Reading a nanobody interface on the YjcQ protein, one variant at a time

The target is YjcQ, a bacterial protein, and the binder is a nanobody of 114 residues. Residues are numbered sequentially along each chain, not by an antibody scheme.

Target sequence: MDNFKIIYKILKSLEKNMGNEEFEIESISAQQLKISYEQWEQLLIMLYDAGYITGIVASQDMEEKFKHIIEPINPSITLRGMEYLASNSFMAKAREVLKMVGDII

Starting nanobody sequence: DVQLQESGGGLVQAGGSLRLSCAASGSISSFDVMGWWRQAPGKEREFVARILNTGSTLLADSVKGRFTISIDSAENTLALQMNRLKPEDTAVYYCFAHGLRYYWGQGTQVTVSS

The two are predicted to dock like this:
């Protein structure tokens, strides 16, 4: 599965639902995105570390190789994330592929 | 619609043990993660432990070495074994699950007396 297509879906969903008090995390859950929980954690953490989203809590013990998300979370897209979604070449390519396969309009 | 029901709370002396259980109305294998949070009076709800459907666990530093989280697939339950309990463990303990949405139990009171 192309990670940039998944990132596009996450960011676009958060953008569409900005300020929506009825938005629920399940619309971008690992199950909804059809990816493993571990992949979902790492993608969200990468987006958070890059400054594209907020509302993530992550932890890592000294014995652990990877950071882990502490749920529940309430992610929101940042201005930097909206710029990334709008102008990044990988996001543009992801959007075109998703439109071509009928996954988005 | 999934419902979570906790049991096993109560009053215990410091140094004692309790075992909490959480029964789910649907198959627990359908969740990505299950876990426990707790809330003491006048405090924010805090993370205790979680377990992934792969069996991987994560515990809060304050309970490591004392608490154990597990799943019993045959009983369709989540468990939290709490050993060497301290007064600061006194709280309402909530069962939590994440699949397509977040599910919460009603909570069970644990009171640890000194």
């Amino acid at each position: 599965m192309d990670n940039f297509k998944i990132i596009y879906k996450i960011l676009k969903s958060l953008e569409k639902n900005m300020g929506n008090e009825e938005f629920e995390i399940e619309s971008i859950s690992a199950q909804q995105l059809k990816i493993s929980y571990e992949q979902w954690e790492q993608l969200l953490i990468m987006l958070y570390d890059a400054g594209y989203i907020t509302g993530i809590v992550a932890s890592q013990d000294m014995e652990e190789k990877f950071k882990h998300i502490i749920e529940p979370i309430n992610p929101s897209i940042t201005l930097r994330g909206m710029e990334y979604l709008a102008s990044n070449s990988f996001m543009a390519k992801a959007r075109e592929v998703l439109k071509m396969v009928g996954d988005i309009i | 619609d999934v419902q979570l029901q906790e049991s096993g709370g109560g009053l215990v002396q410091a140094g004692g043990s309790l075992r909490l259980s959480c029964a789910a109305s649907g198959s627990i294998s359908s969740f990505d993660v299950m876990g426990w949070w707790r809330q003491a009076p006048g405090k924010e709800r805090e993370f205790v432990a979680r377990i992934l459907n792969t069996g991987s666990t994560l515990l809060a530093d304050s309970v490591k070495g004392r608490f154990t989280i597990s799943i019993d697939s045959a009983e369709n339950t989540l468990a939290l074994q709490m050993n060497r309990l301290k007064p600061e463990d006194t709280a309402v303990y909530y069962c939590f699950a994440h699949g397509l949405r977040y599910y919460w139990g009603q909570g069970t009171q644990v009171t640890v007396s000194s």

All structures and outcomes here are computed, not measured: each effect is called from how a structure prediction model scores the interface, with no laboratory test behind it.

In the starting model, the nanobody sits on a target surface rich in acidic residues, built from helices and loops. Framework Trp37 packs against target Ile70, Glu71 and Pro72, and its side chain hydrogen-bonds to the backbone of Glu71. In CDR2, Arg50 hydrogen-bonds to target His68 and Leu52 packs on target Tyr37. In CDR3, Phe96 packs on target Glu71, while Tyr102 packs on target Ile25, Glu71 and Pro72 and hydrogen-bonds to Glu71 and to the backbone of Ile73. Framework Lys64 forms a salt bridge with target Asp61.

Each variant below is compared with the parent sequence, meaning the best design so far.

1. How is the predicted favourability of binding affected by Asp32 to Glu (CDR1) with Leu100 to Ser (CDR3)? Asp32 packs on target Gln31 and Tyr37; Leu100 lightly touches target Glu26 and Gln31.
Result: It goes up, and the variant becomes the parent sequence. Glu32 keeps the packing and adds a side-chain hydrogen bond to the backbone of target Gln31. Ser100 makes only slight contact with target Glu24 and Glu26, and Trp37 loses its packing on Glu71. The longer acidic side chain probably helps, though the two mutations are not separated.

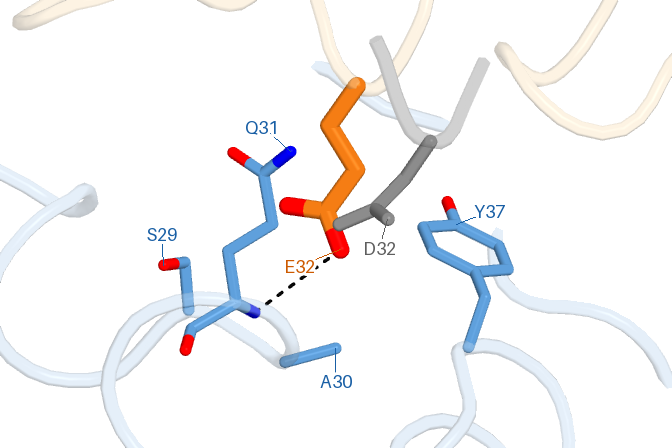
Close-up of Asp32 to Glu with target Ser29, Ala30, Gln31 and Tyr37; the old side chain is gray, the new one orange and the target's residues blue. These views use one predicted model apiece and draw its polar contacts as dashes; only those that persist from model to model count as bonds in the text.

2. Is predicted binding preserved, improved or reduced following Asn53 to Ser and Thr54 to Ser, both in CDR2? Asn53 grazes target Gln31; Thr54 has no lasting contact with the target.
Result: Preserved, so the parent sequence stays. Neither serine holds a steady contact. Little was at stake at either position, which probably explains the flat outcome.

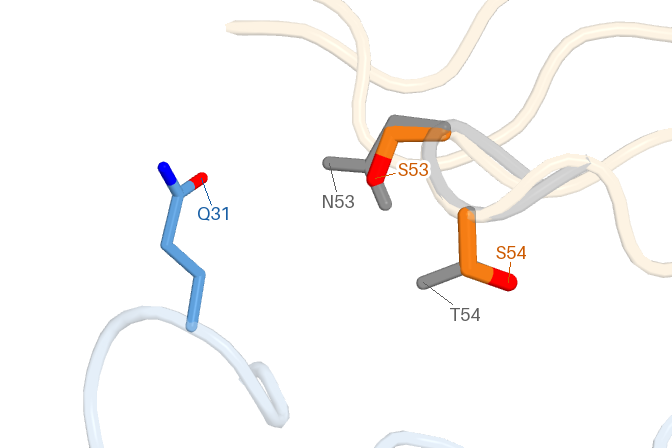
Close-up of Asn53 to Ser and Thr54 to Ser, with target Gln31 drawn.

3. True or false: Glu32 to Met (CDR1) with Ser56 to Tyr (CDR2) strengthens predicted binding. Glu32 packs on target Gln31 and Tyr37 and hydrogen-bonds to the Gln31 backbone; Ser56 lightly meets target Glu38.
Result: False; predicted binding gets far weaker, and the parent sequence stays. The model no longer places the nanobody reliably, so no new contacts can be read. Methionine lacks the carboxylate behind the hydrogen bond, a likely cost, but the bulky Tyr56 may share the blame.

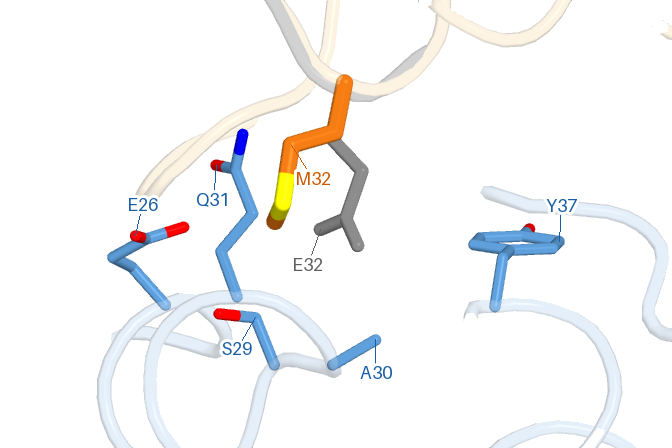
Close-up of Glu32 to Met, laid onto the earlier design's pose, with target Glu26, Ser29, Ala30, Gln31 and Tyr37.

4. Is Gly99 to Leu with Tyr102 to Trp, both in CDR3, a predicted upgrade over the parent sequence? Gly99 brushes target Glu26. Tyr102 packs on target Ile25, Glu71 and Pro72 and hydrogen-bonds to Glu71 and the Ile73 backbone.
Result: No, it is a large predicted downgrade, and the parent sequence stays. The binding position is lost from confident view. Tryptophan is aromatic but larger and has no hydroxyl, which may matter here; Leu99 adds bulk of its own.

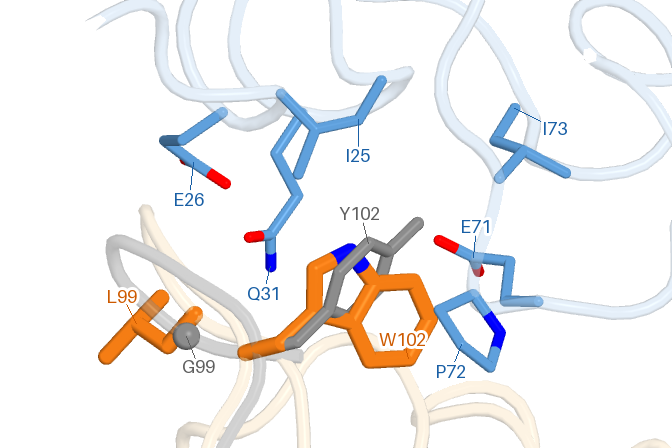
Close-up of Tyr102 to Trp and Gly99 to Leu, laid onto the earlier design's pose, with target Ile25, Glu26, Gln31, Glu71, Pro72 and Ile73.

5. Predict the consequence of Arg50 to Met with Leu52 to Glu, both in CDR2, for target engagement. In the parent sequence Arg50 forms a salt bridge with target Glu41, and Leu52 packs on target Tyr37.
Result: Probably much weaker engagement; the parent sequence stays. No dependable placement remains. The pair removes a positive charge and adds a negative one near an acidic surface, a plausible cause that cannot be divided between them.

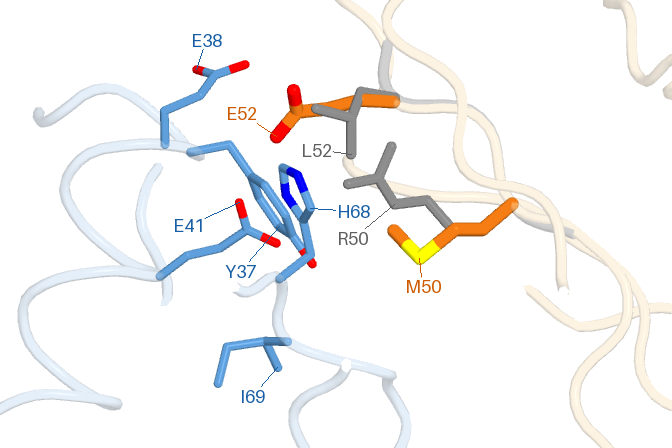
Close-up of Arg50 to Met and Leu52 to Glu, laid onto the earlier design's pose, with target Tyr37, Glu38, Glu41, His68 and Ile69.

6. Would you kindly say whether Ser100 to Ile with Tyr102 to Leu, both in CDR3, is predicted to improve on the parent sequence? Ser100 makes slight contact with target Glu24 and Glu26; Tyr102 has the packing and two hydrogen bonds described above.
Result: No, a large step backward, and the parent sequence stays. The new side chains cannot be placed with confidence. Leucine offers neither ring nor hydroxyl, a likely loss, while Ile100 puts a greasy group beside acidic residues.

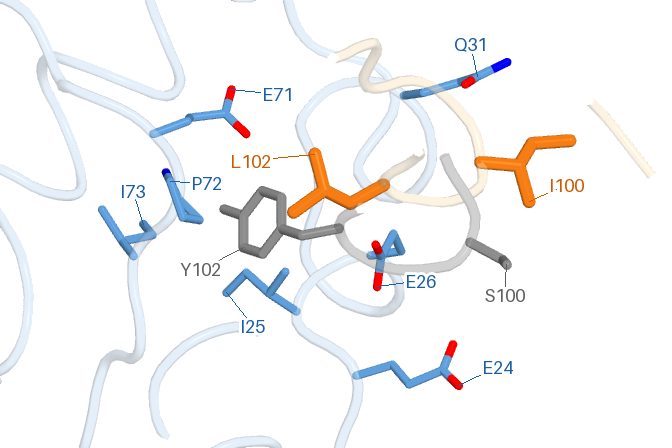
Close-up of Tyr102 to Leu and Ser100 to Ile, with target Glu24, Ile25, Glu26, Gln31, Glu71, Pro72 and Ile73.

7. How is the predicted favourability of binding affected by Ser56 to Gly (CDR2) with Tyr102 to Lys (CDR3)? Ser56 only grazes target Glu38, whereas Tyr102 packs and hydrogen-bonds as before.
Result: It goes down sharply; the parent sequence stays. Again the model gives no firm interface. Lysine's positive charge might seem to suit target Glu71, but it brings no aromatic ring, which probably counts against it. Gly56 remains a possible contributor.

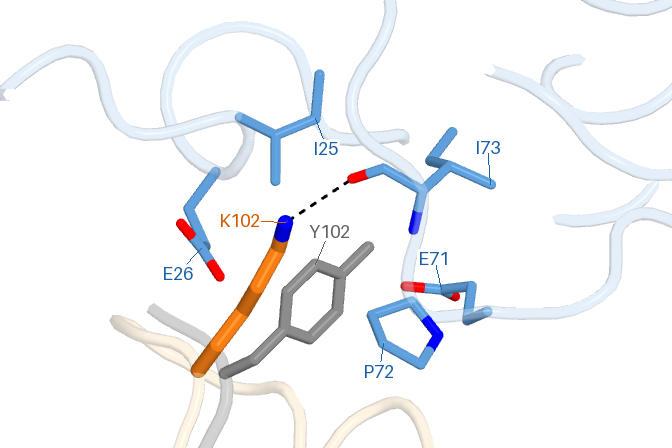
Close-up of Tyr102 to Lys, with target Ile25, Glu26, Glu71, Pro72 and Ile73.

8. Is predicted binding preserved, improved or reduced following Ser100 to Trp with Tyr102 to Ile, both in CDR3? Ser100 lightly touches target Glu24 and Glu26; Tyr102 still bridges Ile25, Glu71, Pro72 and Ile73 of the target.
Result: Greatly reduced, and the parent sequence stays. The modelled complex is too uncertain to yield contacts. Isoleucine cannot replace tyrosine's hydrogen bonds, a likely factor alongside the much larger residue at 100.

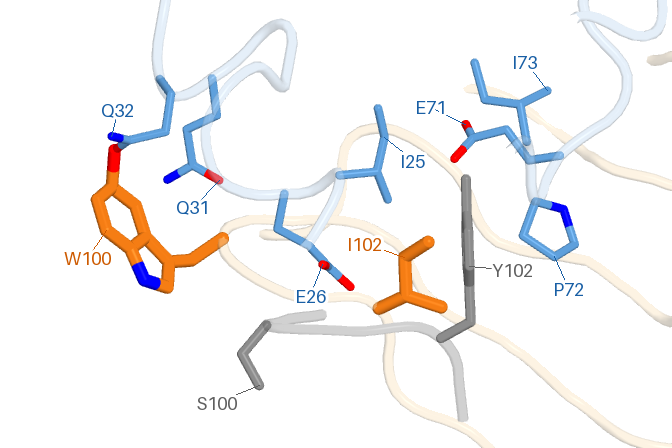
Close-up of Tyr102 to Ile and Ser100 to Trp, with target Ile25, Glu26, Gln31, Gln32, Glu71, Pro72 and Ile73.

9. True or false: Arg50 to Val (CDR2) with Phe96 to Val (CDR3) strengthens predicted binding. Arg50 forms a salt bridge with target Glu41, and Phe96 packs on target Glu71.
Result: False; predicted binding gets far weaker, and the parent sequence stays. The pose cannot be trusted. One valine removes a charge and the other an aromatic ring; either loss could be responsible.

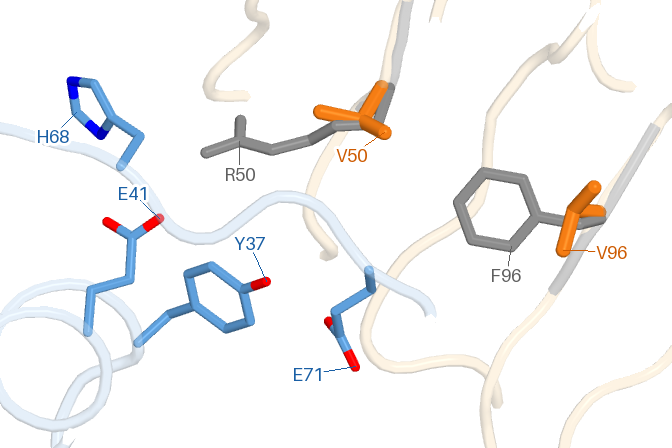
Close-up of Arg50 to Val and Phe96 to Val, laid onto the earlier design's pose, with target Tyr37, Glu41, His68 and Glu71.

10. Is Glu32 to Asp (CDR1) with His98 to Met (CDR3) a predicted upgrade over the parent sequence? Glu32 packs on target Gln31 and Tyr37 and hydrogen-bonds to the Gln31 backbone. His98 packs on target Ile25 and Glu71 and hydrogen-bonds to Glu71.
Result: No, it is a predicted downgrade, and the parent sequence stays. Asp32 packs only on Gln31; Met98 packs on target Ile25, Ser29 and Trp40; Trp37 regains packing on Glu71. The shorter Asp32 loses its hydrogen bond, probably part of the cost, but the effect of Met98 is not isolated.

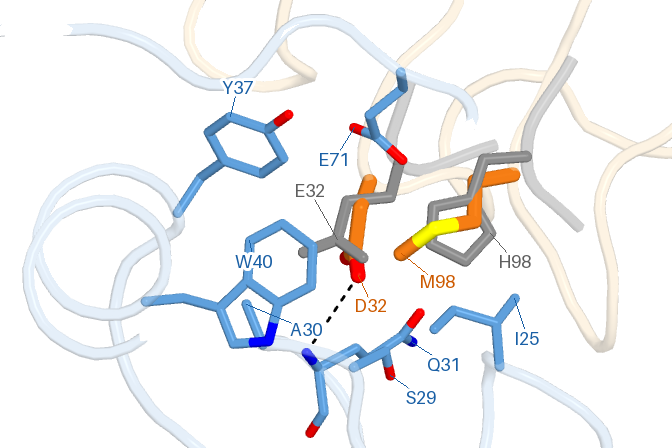
Close-up of His98 to Met and Glu32 to Asp, with target Ile25, Ser29, Ala30, Gln31, Tyr37, Trp40 and Glu71.

11. Predict the consequence of Arg101 to Tyr with Tyr102 to Phe, both in CDR3, for target engagement. Arg101 grazes target Glu24; Tyr102 packs and hydrogen-bonds as before.
Result: Probably much weaker engagement; the parent sequence stays. No reliable contacts emerge. Phenylalanine keeps the ring but lacks the hydroxyl, suggesting that the ring alone may not suffice, though losing Arg101's charge could also hurt.

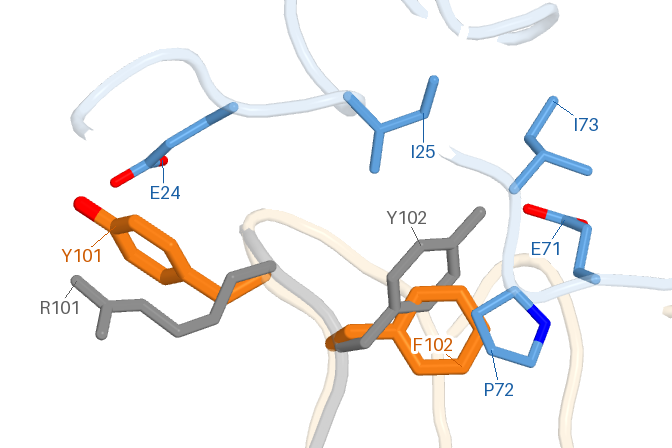
Close-up of Tyr102 to Phe and Arg101 to Tyr, laid onto the earlier design's pose, with target Glu24, Ile25, Glu71, Pro72 and Ile73.

12. Would you kindly say whether Glu32 to Gly (CDR1) with Ser100 to Lys (CDR3) is predicted to improve on the parent sequence? Glu32 supplies packing and a hydrogen bond at target Gln31; Ser100 lightly meets target Glu24 and Glu26.
Result: No, a large step backward, and the parent sequence stays. The model cannot settle the complex. Glycine has no side chain to replace Glu32's contacts, a likely loss that Lys100, despite its acidic neighbours, does not rescue.

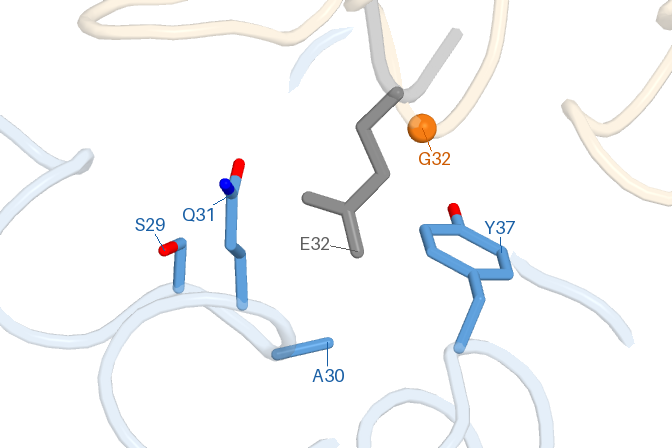
Close-up of Glu32 to Gly, with target Ser29, Ala30, Gln31 and Tyr37.

13. How is the predicted favourability of binding affected by Glu32 to Tyr (CDR1) with Asn53 to Ser (CDR2)? Glu32 packs on target Gln31 and Tyr37 and bonds to the Gln31 backbone; Asn53 grazes target Gln31.
Result: It goes down, and the parent sequence stays. Tyr32 packs on and hydrogen-bonds to target Glu26 and Gln31, while Ser53 finds no steady partner. These contacts look respectable and do not explain the decline.

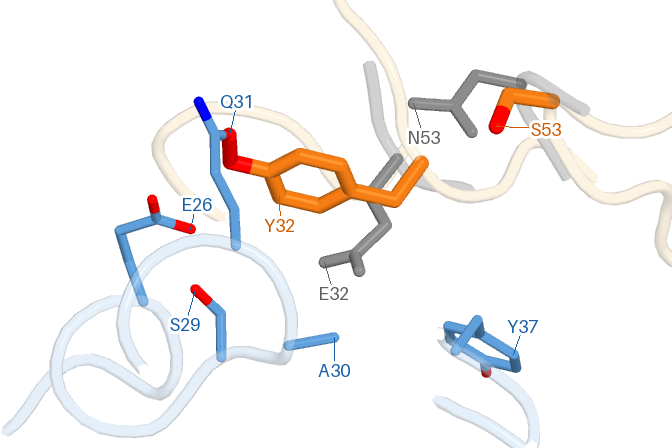
Close-up of Glu32 to Tyr and Asn53 to Ser, with target Glu26, Ser29, Ala30, Gln31 and Tyr37.

14. Is predicted binding preserved, improved or reduced following Ser100 to Lys with Tyr102 to Trp, both in CDR3? Ser100 has slight contact with target Glu24 and Glu26; Tyr102 has its usual packing and hydrogen bonds.
Result: Greatly reduced, and the parent sequence stays. The arrangement is again unresolved. The larger, hydroxyl-free Trp102 may fit poorly, but Lys100 cannot be cleared.

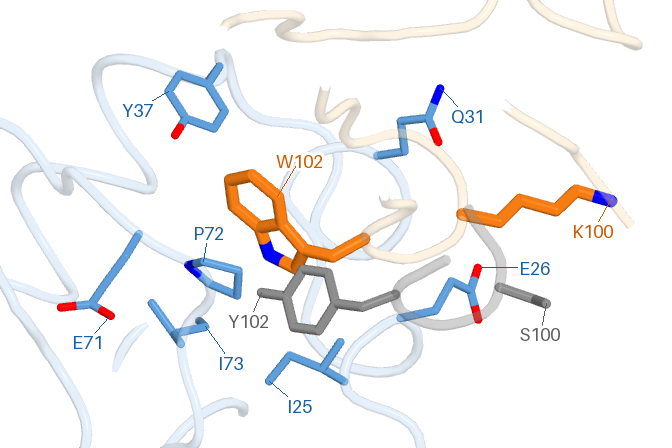
Close-up of Tyr102 to Trp and Ser100 to Lys, with target Ile25, Glu26, Gln31, Tyr37, Glu71, Pro72 and Ile73.

15. True or false: Asn53 to Ser (CDR2) with His98 to Leu (CDR3) strengthens predicted binding. Asn53 grazes target Gln31; His98 packs on target Ile25 and Glu71 and hydrogen-bonds to Glu71.
Result: True; predicted binding improves greatly, and this variant becomes the parent sequence. Ser53 hydrogen-bonds to Gln31, while Leu98 only lightly touches target Ile25, Ser29 and Glu71. Ser100 now packs on target Glu24 and forms a backbone-to-backbone hydrogen bond with Ile25. Val33 shifts its packing from target Tyr37 to Glu71, and Glu32 loses Tyr37. The new bonds may outweigh the lost histidine bond, but credit cannot be split.

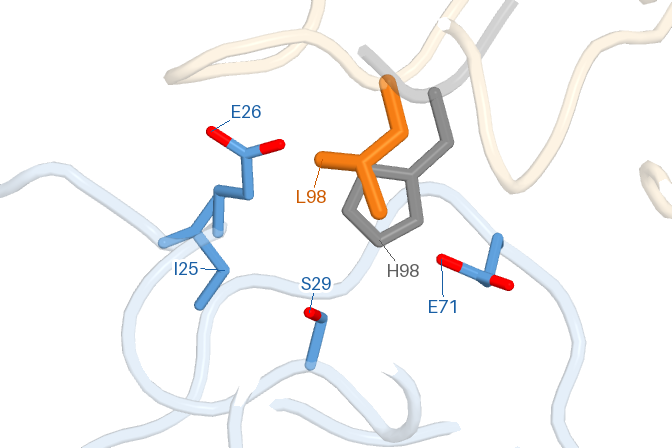
Close-up of His98 to Leu, with target Ile25, Glu26, Ser29 and Glu71.

16. Is Arg50 to Val (CDR2) with Ser100 to Tyr (CDR3) a predicted upgrade over the parent sequence? Arg50 now lightly touches target Tyr37 and Glu41. Ser100 packs on target Glu24, with backbone-to-backbone hydrogen bonds to Ile25 and Glu26.
Result: No, it is a large predicted downgrade, and the parent sequence stays. Confidence in the binding position disappears. Tyrosine's bulk may disturb the close contact at 100, while Val50 removes a positive charge.

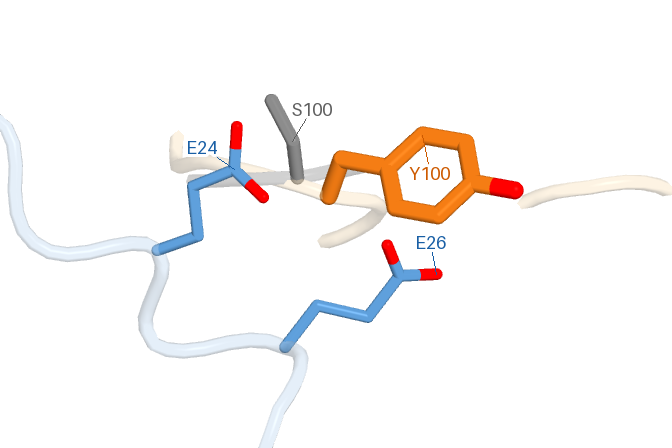
Close-up of Ser100 to Tyr, laid onto the earlier design's pose, with target Glu24 and Glu26.

17. Predict the consequence of Arg50 to Phe with Leu58 to Asn, both in CDR2, for target engagement. Arg50 lightly touches target Tyr37 and Glu41; Leu58 packs on target His68.
Result: Probably much weaker engagement; the parent sequence stays. No new contact can be read with confidence. Losing the positive charge near Glu41 is a plausible cause, as is swapping greasy Leu58 for a smaller polar residue.

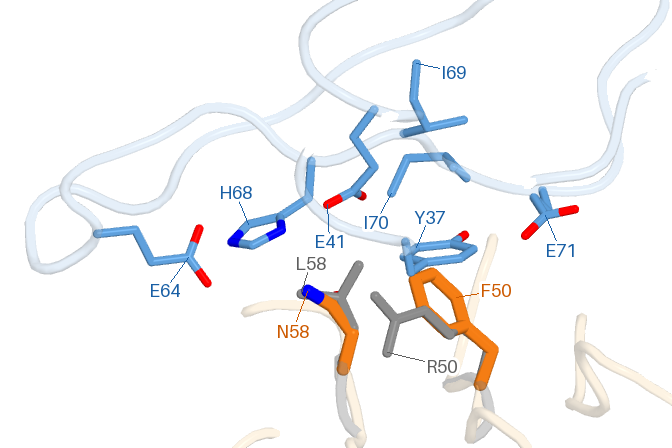
Close-up of Arg50 to Phe and Leu58 to Asn, laid onto the earlier design's pose, with target Tyr37, Glu41, Glu64, His68, Ile69, Ile70 and Glu71.

18. Would you kindly say whether Leu58 to Gln (CDR2) with Tyr102 to His (CDR3) is predicted to improve on the parent sequence? Leu58 packs on target His68. Tyr102 packs on target Ile25, Glu71, Pro72 and Ile73, and hydrogen-bonds to Glu71 and the Ile73 backbone.
Result: No, a large step backward, and the parent sequence stays. The predicted interface loses definition. Histidine is aromatic and polar but smaller than tyrosine, so it may not cover the same surface; Gln58 is a second suspect.

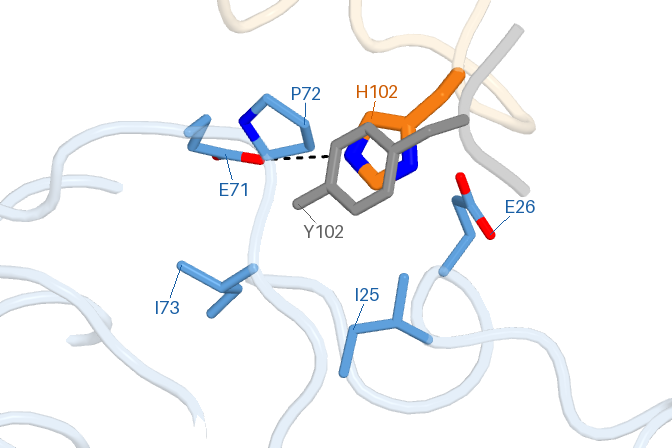
Close-up of Tyr102 to His, with target Ile25, Glu26, Glu71, Pro72 and Ile73.

19. How is the predicted favourability of binding affected by Phe96 to Gln with Ser100 to Thr, both in CDR3? Phe96 packs on target Glu71 and Pro72; Ser100 packs on target Glu24 and makes backbone hydrogen bonds to Ile25 and Glu26.
Result: It goes down sharply, and the parent sequence stays. The model offers no secure placement. Glutamine lacks the aromatic surface of Phe96, a likely loss, though the slightly larger Thr100 may contribute.

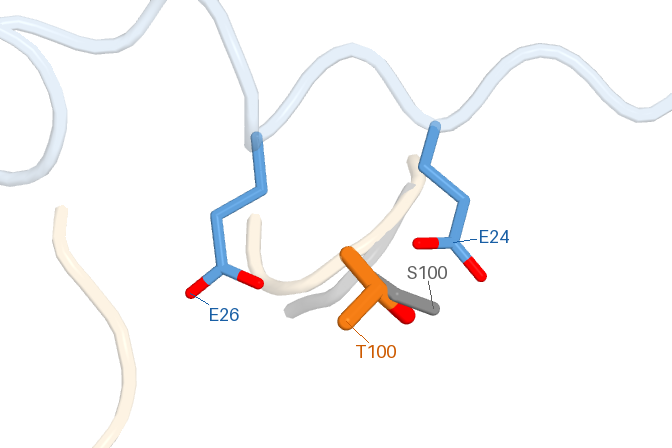
Close-up of Ser100 to Thr, laid onto the earlier design's pose, with target Glu24 and Glu26.

The overall best is the variant from problem 15, which carries Asp32 to Glu, Asn53 to Ser, His98 to Leu and Leu100 to Ser. It is predicted to be far better than the start, with moderate confidence in its interface.

Final nanobody sequence: DVQLQESGGGLVQAGGSLRLSCAASGSISSFEVMGWWRQAPGKEREFVARILSTGSTLLADSVKGRFTISIDSAENTLALQMNRLKPEDTAVYYCFALGSRYYWGQGTQVTVSS

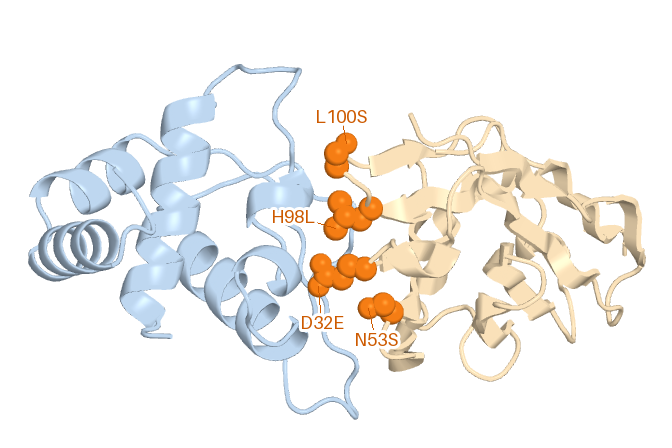
The whole final complex, with the target pale blue, the binder pale orange and the side chains that differ from the start shown as orange spheres.

What does this target want from a binder? The predictions favor keeping Tyr102, whose ring and hydroxyl together serve target Ile25, Glu71, Pro72 and Ile73. Trp, Leu, Lys, Ile, Phe and His all fare far worse there, though always alongside a second mutation. At position 32 they favor Glu, long and acidic, for the backbone of target Gln31; Asp and Tyr appear in weaker variants, Met and Gly in far weaker ones.

Position 100 favors small Ser close to target Glu24, Ile25 and Glu26. Larger residues there, even positively charged Lys, appear only in far weaker pairs. Arg50 is best kept near acidic Glu41, since Met, Val and Phe all accompany large losses. Greasy Leu52 and Leu58 suit target Tyr37 and His68, and aromatic Phe96 suits Glu71 and Pro72, but these lessons also rest on paired mutations. Position 98 accepts Leu in the best design, and Ser53 can reach Gln31, though neither is proven alone.

Trp37, Phe47 and Trp104 supply further packing around target Ile70 and Pro72, while Lys64 and Arg101 pair with acidic residues; apart from Arg101, these were not varied. Binder Asp61 lies near target Asp61, an untested clash of like charges. Overall, the predictions favor aromatic packing and well-placed positive charge, and warn against bulk at 100 or trading away the hydroxyl of Tyr102.